A helical minibinder against the bacillithiol system protein YtxJ

The starting design was an 89-residue minibinder that laid its second and third helices against YtxJ, a bacillithiol system protein from Lactobacillales. Every structure and every effect on binding described here was a computational judgement of the interface, and none was measured.

Target sequence: MIEKITSSIELEELLQDKKDICLITSSNQCSISSLKLSKSVADAKNHSLALYQADVFQVPKLLSLYHLKPTETTILFFENGKLVSKQEL

Starting design: MSEKEEHKKKVLEYIEEARKKEEVDIMKLNKVYTMLLYKYATEKQKIEGYDKLEKPMIKYRKAEKISPEARKKVANEILDNMEKKAKEV

Modelled complex:
């Protein structure tokens, strides 16, 4: 259900297709409440967003592209291929 | 010696040890390298350092399916890129 992105090229292709997506960026260095993540996933499903996830140590270019912290889970919302919201958890 | 120089030295030592191995733990290397850049590199160095890894990492995953020799050849390319960028931090 939640698809994995393993390169920034994969994300770029989705955005060029003007997809509405929710991208969960995280790592094994993150300590977050599973309740907060579950609520964010449910909200994405209720708005018919395609769900993706990426490990920032597998795709570190995302750290620079979206100014992420590798120790935090961040959820990126894209509408019509454009970033519209960034939520640090 | 500063915390930056200590971290840099440890990353460079880890790269040197990885060169000696037939199998390289690329994800562990990527983690230590990514954190060095995150903590101590300028914004320009982060952009260049993370960007330089992405294509070799894709190539590495493809080489995983071919042979140990192909995998090690690409791993050495990754190590060379990491070393060059780590020294610049």

Helix 2 of the binder gathered around Phe57, in a target loop. The binder's Met27, Lys31, Thr34 and Met35 lay against this residue and its Asn30 hydrogen-bonded to the backbone there, while its Tyr38 rested on target Lys69 and Pro70. On binder helix 3, Tyr50 covered target Pro60 and Leu63, Asp51 formed a salt bridge with target Lys61, Glu54 hydrogen-bonded to target Ser8, and Ile58 touched target Ser7. Each mutant was built from and compared with the working design, the best one up to that point.

1. E43D and Y50L together were predicted to weaken binding. The mutant could not be placed reliably on the target, so its contacts were unknown. Binder Glu43 had only grazed target His67, which made the loss of the tyrosine ring over target Pro60 and Leu63 a possible but unproven cause.

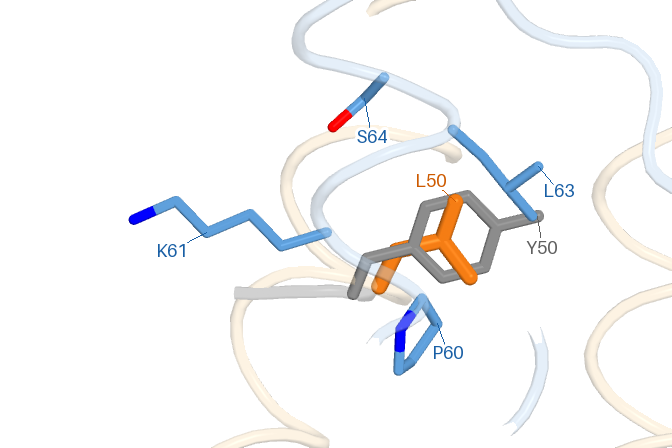
Y50L near target Pro60, Lys61, Leu63 and Ser64, with the old side chain in gray, the new one in orange and target residues in blue. Each close-up shows one of several predicted models, with close polar atoms joined by dashes; a bond that most other predictions lack is treated as absent in the text.

2. With N30S, E43Y and Y50V, predicted binding was about the same, and the working design stayed. Binder Ser30 kept the hydrogen bond to the backbone of target Phe57. Binder Val50 met target Pro60 and Lys61, leaving target Leu63 to binder Tyr38, while binder Asp51 lost its salt bridge. A ring at position 50 was apparently dispensable in this combination.

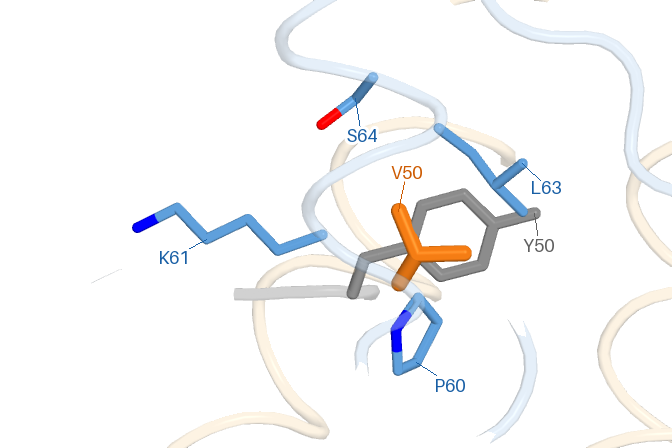
Y50V beside target Pro60, Lys61, Leu63 and Ser64.

3. Predicted affinity fell sharply with E43L and R61D. Binder Glu43 and Arg61 had merely brushed target His67 and Gln58, respectively, and the mutant gave no dependable binding arrangement. The contacts did not explain so large a loss.

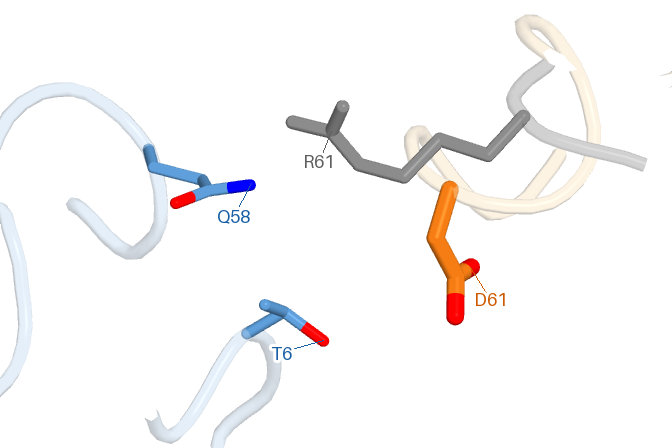
R61D near target Thr6 and Gln58, with the mutant laid onto the earlier design's pose.

4. N30S with D51S was expected to enhance affinity, and this mutant became the working design. Binder Ser30 preserved the bond to the backbone of target Phe57, whereas binder Ser51 gave up the salt bridge to target Lys61. Elsewhere, binder Arg61 gained a hydrogen bond to target Thr6. Neither edit could be credited alone, but the salt bridge did not seem essential.

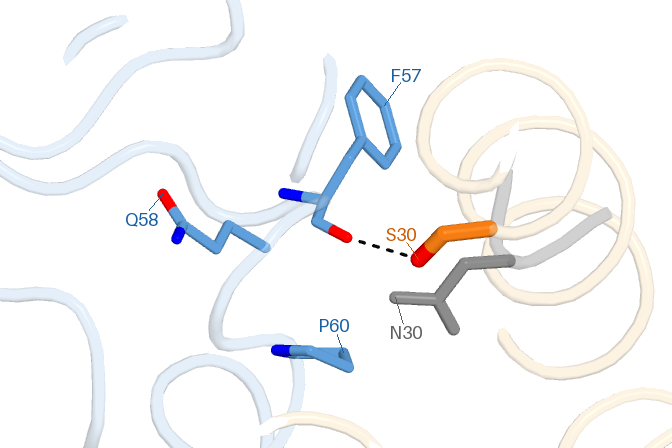
N30S beside target Phe57, Gln58 and Pro60.

5. Predicted binding was far weaker with K31Y, Y38W and Y50I. The edits altered the binder's contacts with target Phe57, Lys69, Pro70, Pro60 and Leu63 all at once. No trustworthy model of the complex emerged, so the loss could not be traced to one site.

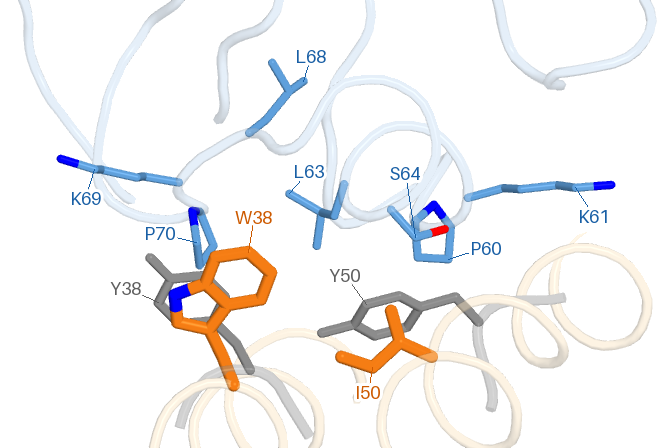
Y38W and Y50I with target Pro60, Leu63, Lys69, Pro70 and their neighbours.

6. The combination of E54Y, I58V and R61G was expected to reduce affinity. The binder sat differently, with its Tyr54 hydrogen-bonding to target Lys4 and Gln58, whereas the glutamate had held target Ser8. Binder Val58 and Gly61 made no lasting contacts. Letting go of target Thr6, Ser7 and Ser8 probably cost more than the new arrangement returned.

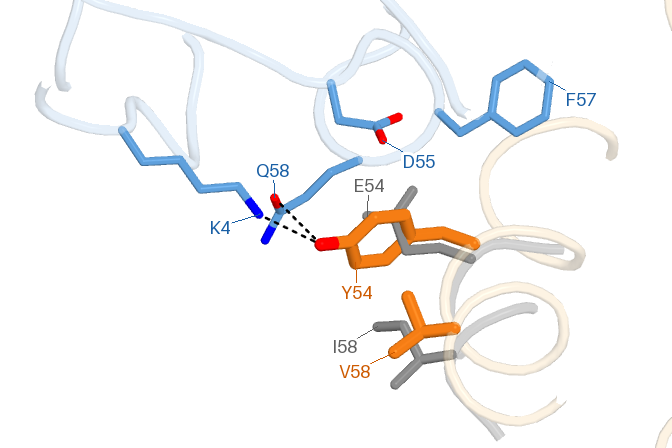
E54Y and I58V near target Lys4, Asp55, Phe57 and Gln58, with the old binder laid onto the new pose.

7. Y38V and M57Y were predicted to weaken binding greatly. Binder Val38 still touched target Pro70 but no longer reached Lys69, and binder Tyr57 only skimmed the surface. Some packing on target Ser7 and Ser8 also disappeared. A short, branched valine plausibly covered the target loop less well than a flat tyrosine ring, although the second edit may have contributed.

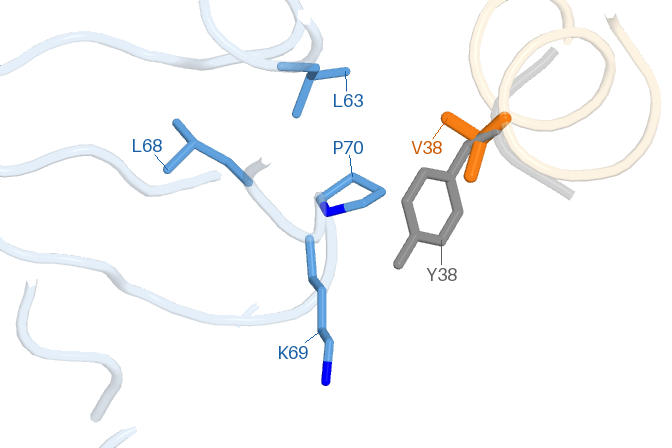
Y38V beside target Leu63, Leu68, Lys69 and Pro70.

8. Predicted affinity rose with K31E alone, and the edit was carried forward. Like the lysine before it, binder Glu31 lay against target Phe57, but it also hydrogen-bonded to target Asn28 and Gln29. Glutamate probably suited the site because its methylene groups could rest on the ring while its carboxylate accepted hydrogen bonds.

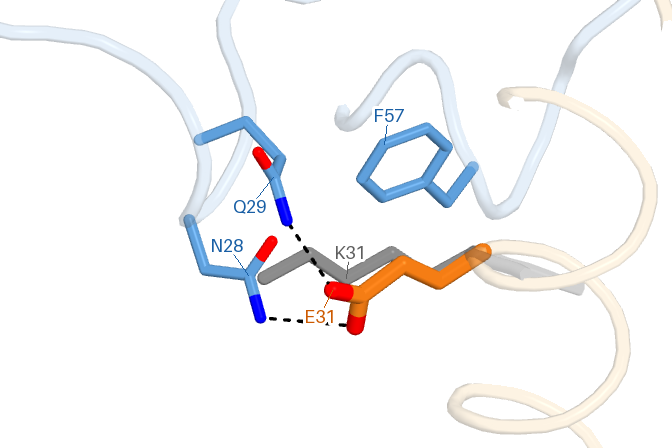
K31E with target Asn28, Gln29 and Phe57.

9. In the mutant carrying T34V, M35E and R61E, predicted binding was weaker. Binder Val34 added contacts with target Pro60 and Pro70, but binder Glu35 lost the methionine's hold on target Phe57 and Pro70. Hydrogen bonds to target Thr6 and Asn28 went as well. A carboxylate was probably a poor replacement for a nonpolar chain between two rings.

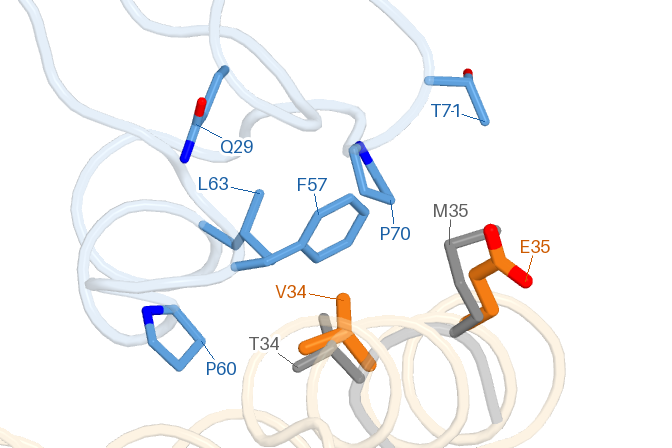
T34V and M35E among target Gln29, Phe57, Pro60 and Pro70.

10. S51D, E54D and R61Q were predicted to strengthen binding, and all three entered the working design. Binder Asp51 restored the salt bridge to target Lys61 and hydrogen-bonded to target Ser64. The shorter binder Asp54 kept a bond to target Ser8 while leaning on target Lys61, and binder Gln61 bonded to target Thr6. Binder Tyr38 also gained a hydrogen bond to target Thr71, so the benefit may have been spread across both helices.

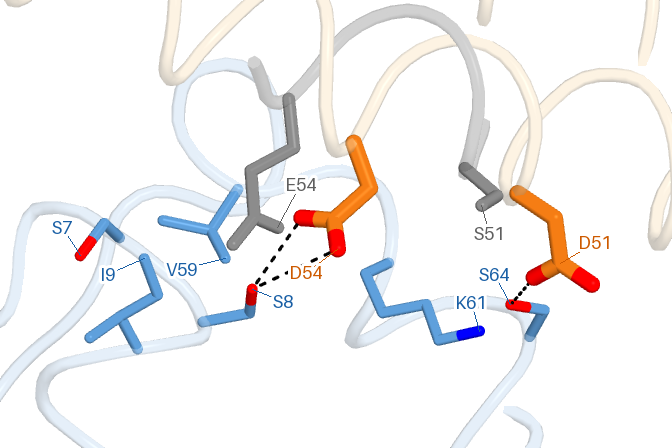
E54D and S51D near target Ser7, Ser8, Lys61 and Ser64.

11. Predicted affinity fell when E31R was paired with Y50D. Binder Arg31 touched target Gln29 and Phe57 but made neither of the glutamate's hydrogen bonds. Binder Asp50 put a charge against nonpolar target Pro60 and Leu63, where shedding water would be costly. Either change could have accounted for the decline, as could the lost bond between binder Tyr38 and target Thr71.

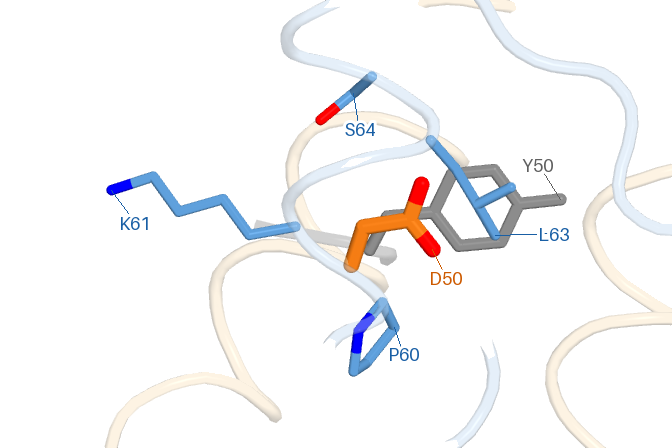
Y50D beside target Pro60, Lys61, Leu63 and Ser64.

12. E31H, Y50F and D51E together were expected to reduce affinity. Binder Phe50 lay on target Pro60 and Leu63, and binder Glu51 maintained the salt bridge. However, binder His31 did not bond to target Asn28 or Gln29, and hydrogen bonds to target Ser64 and Thr71 vanished. The thinner polar network was a likely explanation.

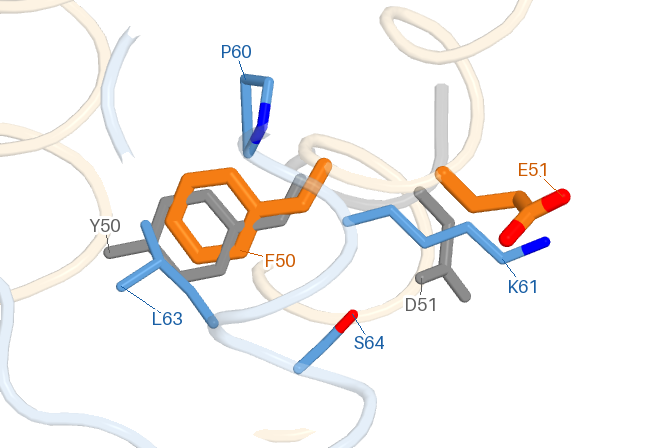
Y50F and D51E with target Pro60, Lys61, Leu63 and Ser64.

13. With T34L, M35W and Q61Y, predicted binding was much weaker. Binder Leu34 extended to target Pro60 and Leu63, but binder Trp35 touched only target Thr71, whereas methionine had spanned target Gln29, Phe57 and Pro70. Binder Tyr61 lost the bond to target Thr6. The rigid indole seemed unable to settle where the flexible methionine had lain.

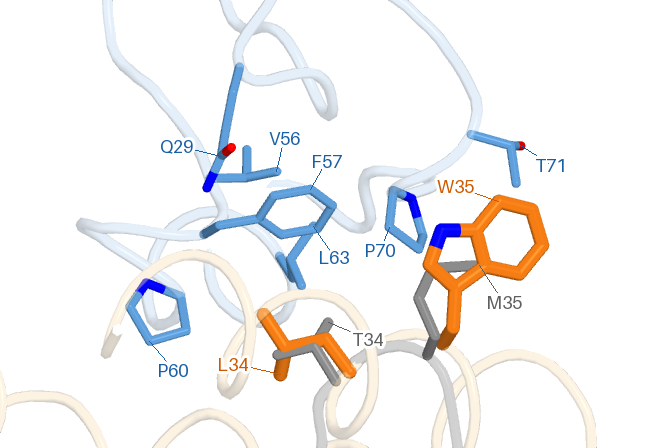
T34L and M35W among target Phe57, Pro60, Leu63, Pro70 and Thr71.

14. Predicted affinity fell steeply for the mutant with E31Y, M35W and I47H. Binder Trp35 again reached only target Thr71, and binder Tyr31 kept target Phe57 without the glutamate's hydrogen bonds. Binder His47 touched target Ser64, as the isoleucine had. The repeated pattern cast further suspicion on M35W without isolating it.

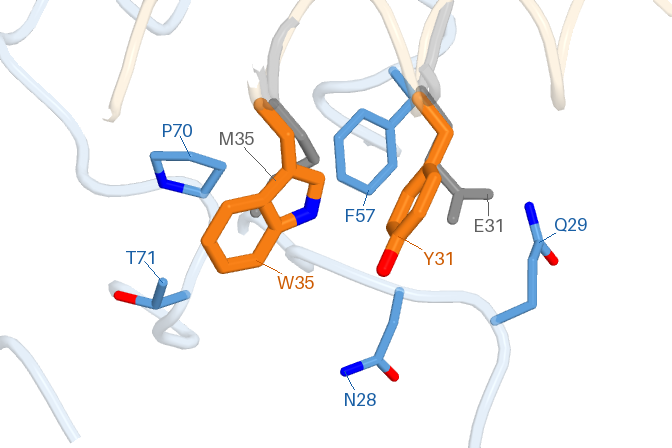
M35W and E31Y near target Asn28, Gln29, Phe57, Pro70 and Thr71.

15. Predicted binding was stronger with T34S, Y50W and P56G, and this mutant became the working design. Binder Trp50 spread over target Pro60 as well as Leu63 and Ser64, while binder Ser34 kept target Phe57 but released Pro70. New hydrogen bonds joined binder Glu43 to target His67 and binder Asp54 to the backbone of target Lys61. Binder position 56 had no persistent target contact before or after, so any effect of removing its proline was probably indirect, through the shape of helix 3.

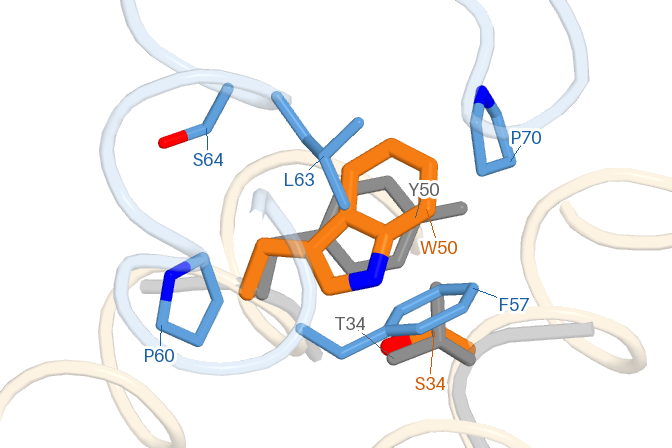
Y50W and T34S with target Phe57, Pro60, Leu63, Ser64 and Pro70.

16. E31M and W50Y left predicted affinity essentially unchanged and were not adopted. Binder Tyr50 touched the same target residues as the tryptophan, suggesting that the larger ring was not required. Binder Met31 replaced the glutamate's hydrogen bonds with packing against target Gln29 and stayed on target Phe57, which may have compensated.

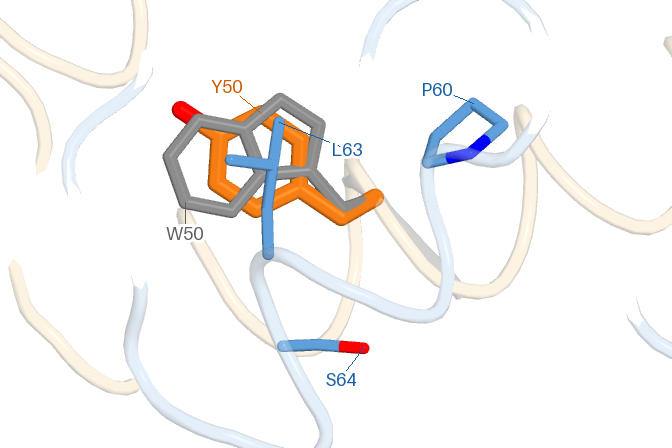
W50Y beside target Pro60, Leu63 and Ser64.

17. S30I, M35N and I58W were expected to reduce affinity severely. Binder Ile30, lacking a hydroxyl, lost the bond to the backbone of target Phe57. Binder Asn35 bonded to target Gln29 but left target Phe57 and Pro70. Binder Trp58 still met target Ile9, though the salt bridge to target Lys61 broke. The looser grip around target Phe57 was a plausible cause.

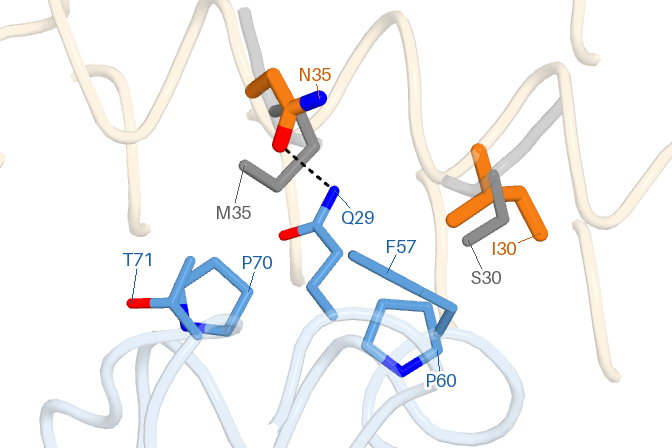
M35N and S30I among target Gln29, Phe57, Pro60, Pro70 and Thr71.

The best design overall was mutant 15, whose predicted binding was far stronger than that of the starting design and whose interface was modelled with confidence. It carried N30S, K31E, T34S, Y50W, E54D, P56G and R61Q, with binder position 51 back at its original aspartate.

Final design: MSEKEEHKKKVLEYIEEARKKEEVDIMKLSEVYSMLLYKYATEKQKIEGWDKLDKGMIKYQKAEKISPEARKKVANEILDNMEKKAKEV

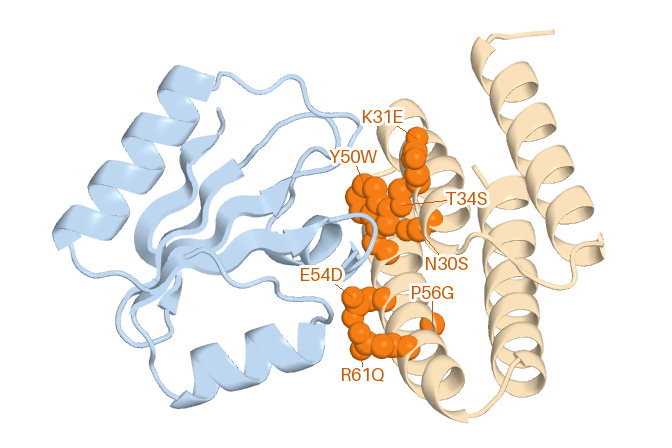
The whole final complex, with the target in pale blue, the binder in pale orange and the side chains that differ from the start as orange spheres.

The predictions favored a binder that surrounded target Phe57 with small or flexible side chains from helix 2. These were a small hydrogen-bonding residue at position 30, serine or threonine at 34, and methionine at 35 bridging to target Pro70, with tyrosine at 38 covering the adjoining loop. Glutamate at binder position 31, reaching target Asn28 and Gln29, was the only gain isolated by a single edit, although methionine appeared tolerable there.

On binder helix 3, they favored tryptophan or tyrosine at position 50 over target Pro60 and Leu63, an acidic residue at 54 for target Ser8, and glutamine or arginine at 61 for target Thr6. Aspartate at binder position 51 paired with target Lys61 but was not indispensable. The binder substitutions to avoid, each judged only alongside other edits, were glutamate, asparagine or tryptophan at 35, valine or tryptophan at 38, isoleucine at 30, arginine or rings at 31, aspartate at 50, and acids, glycine or tyrosine at 61.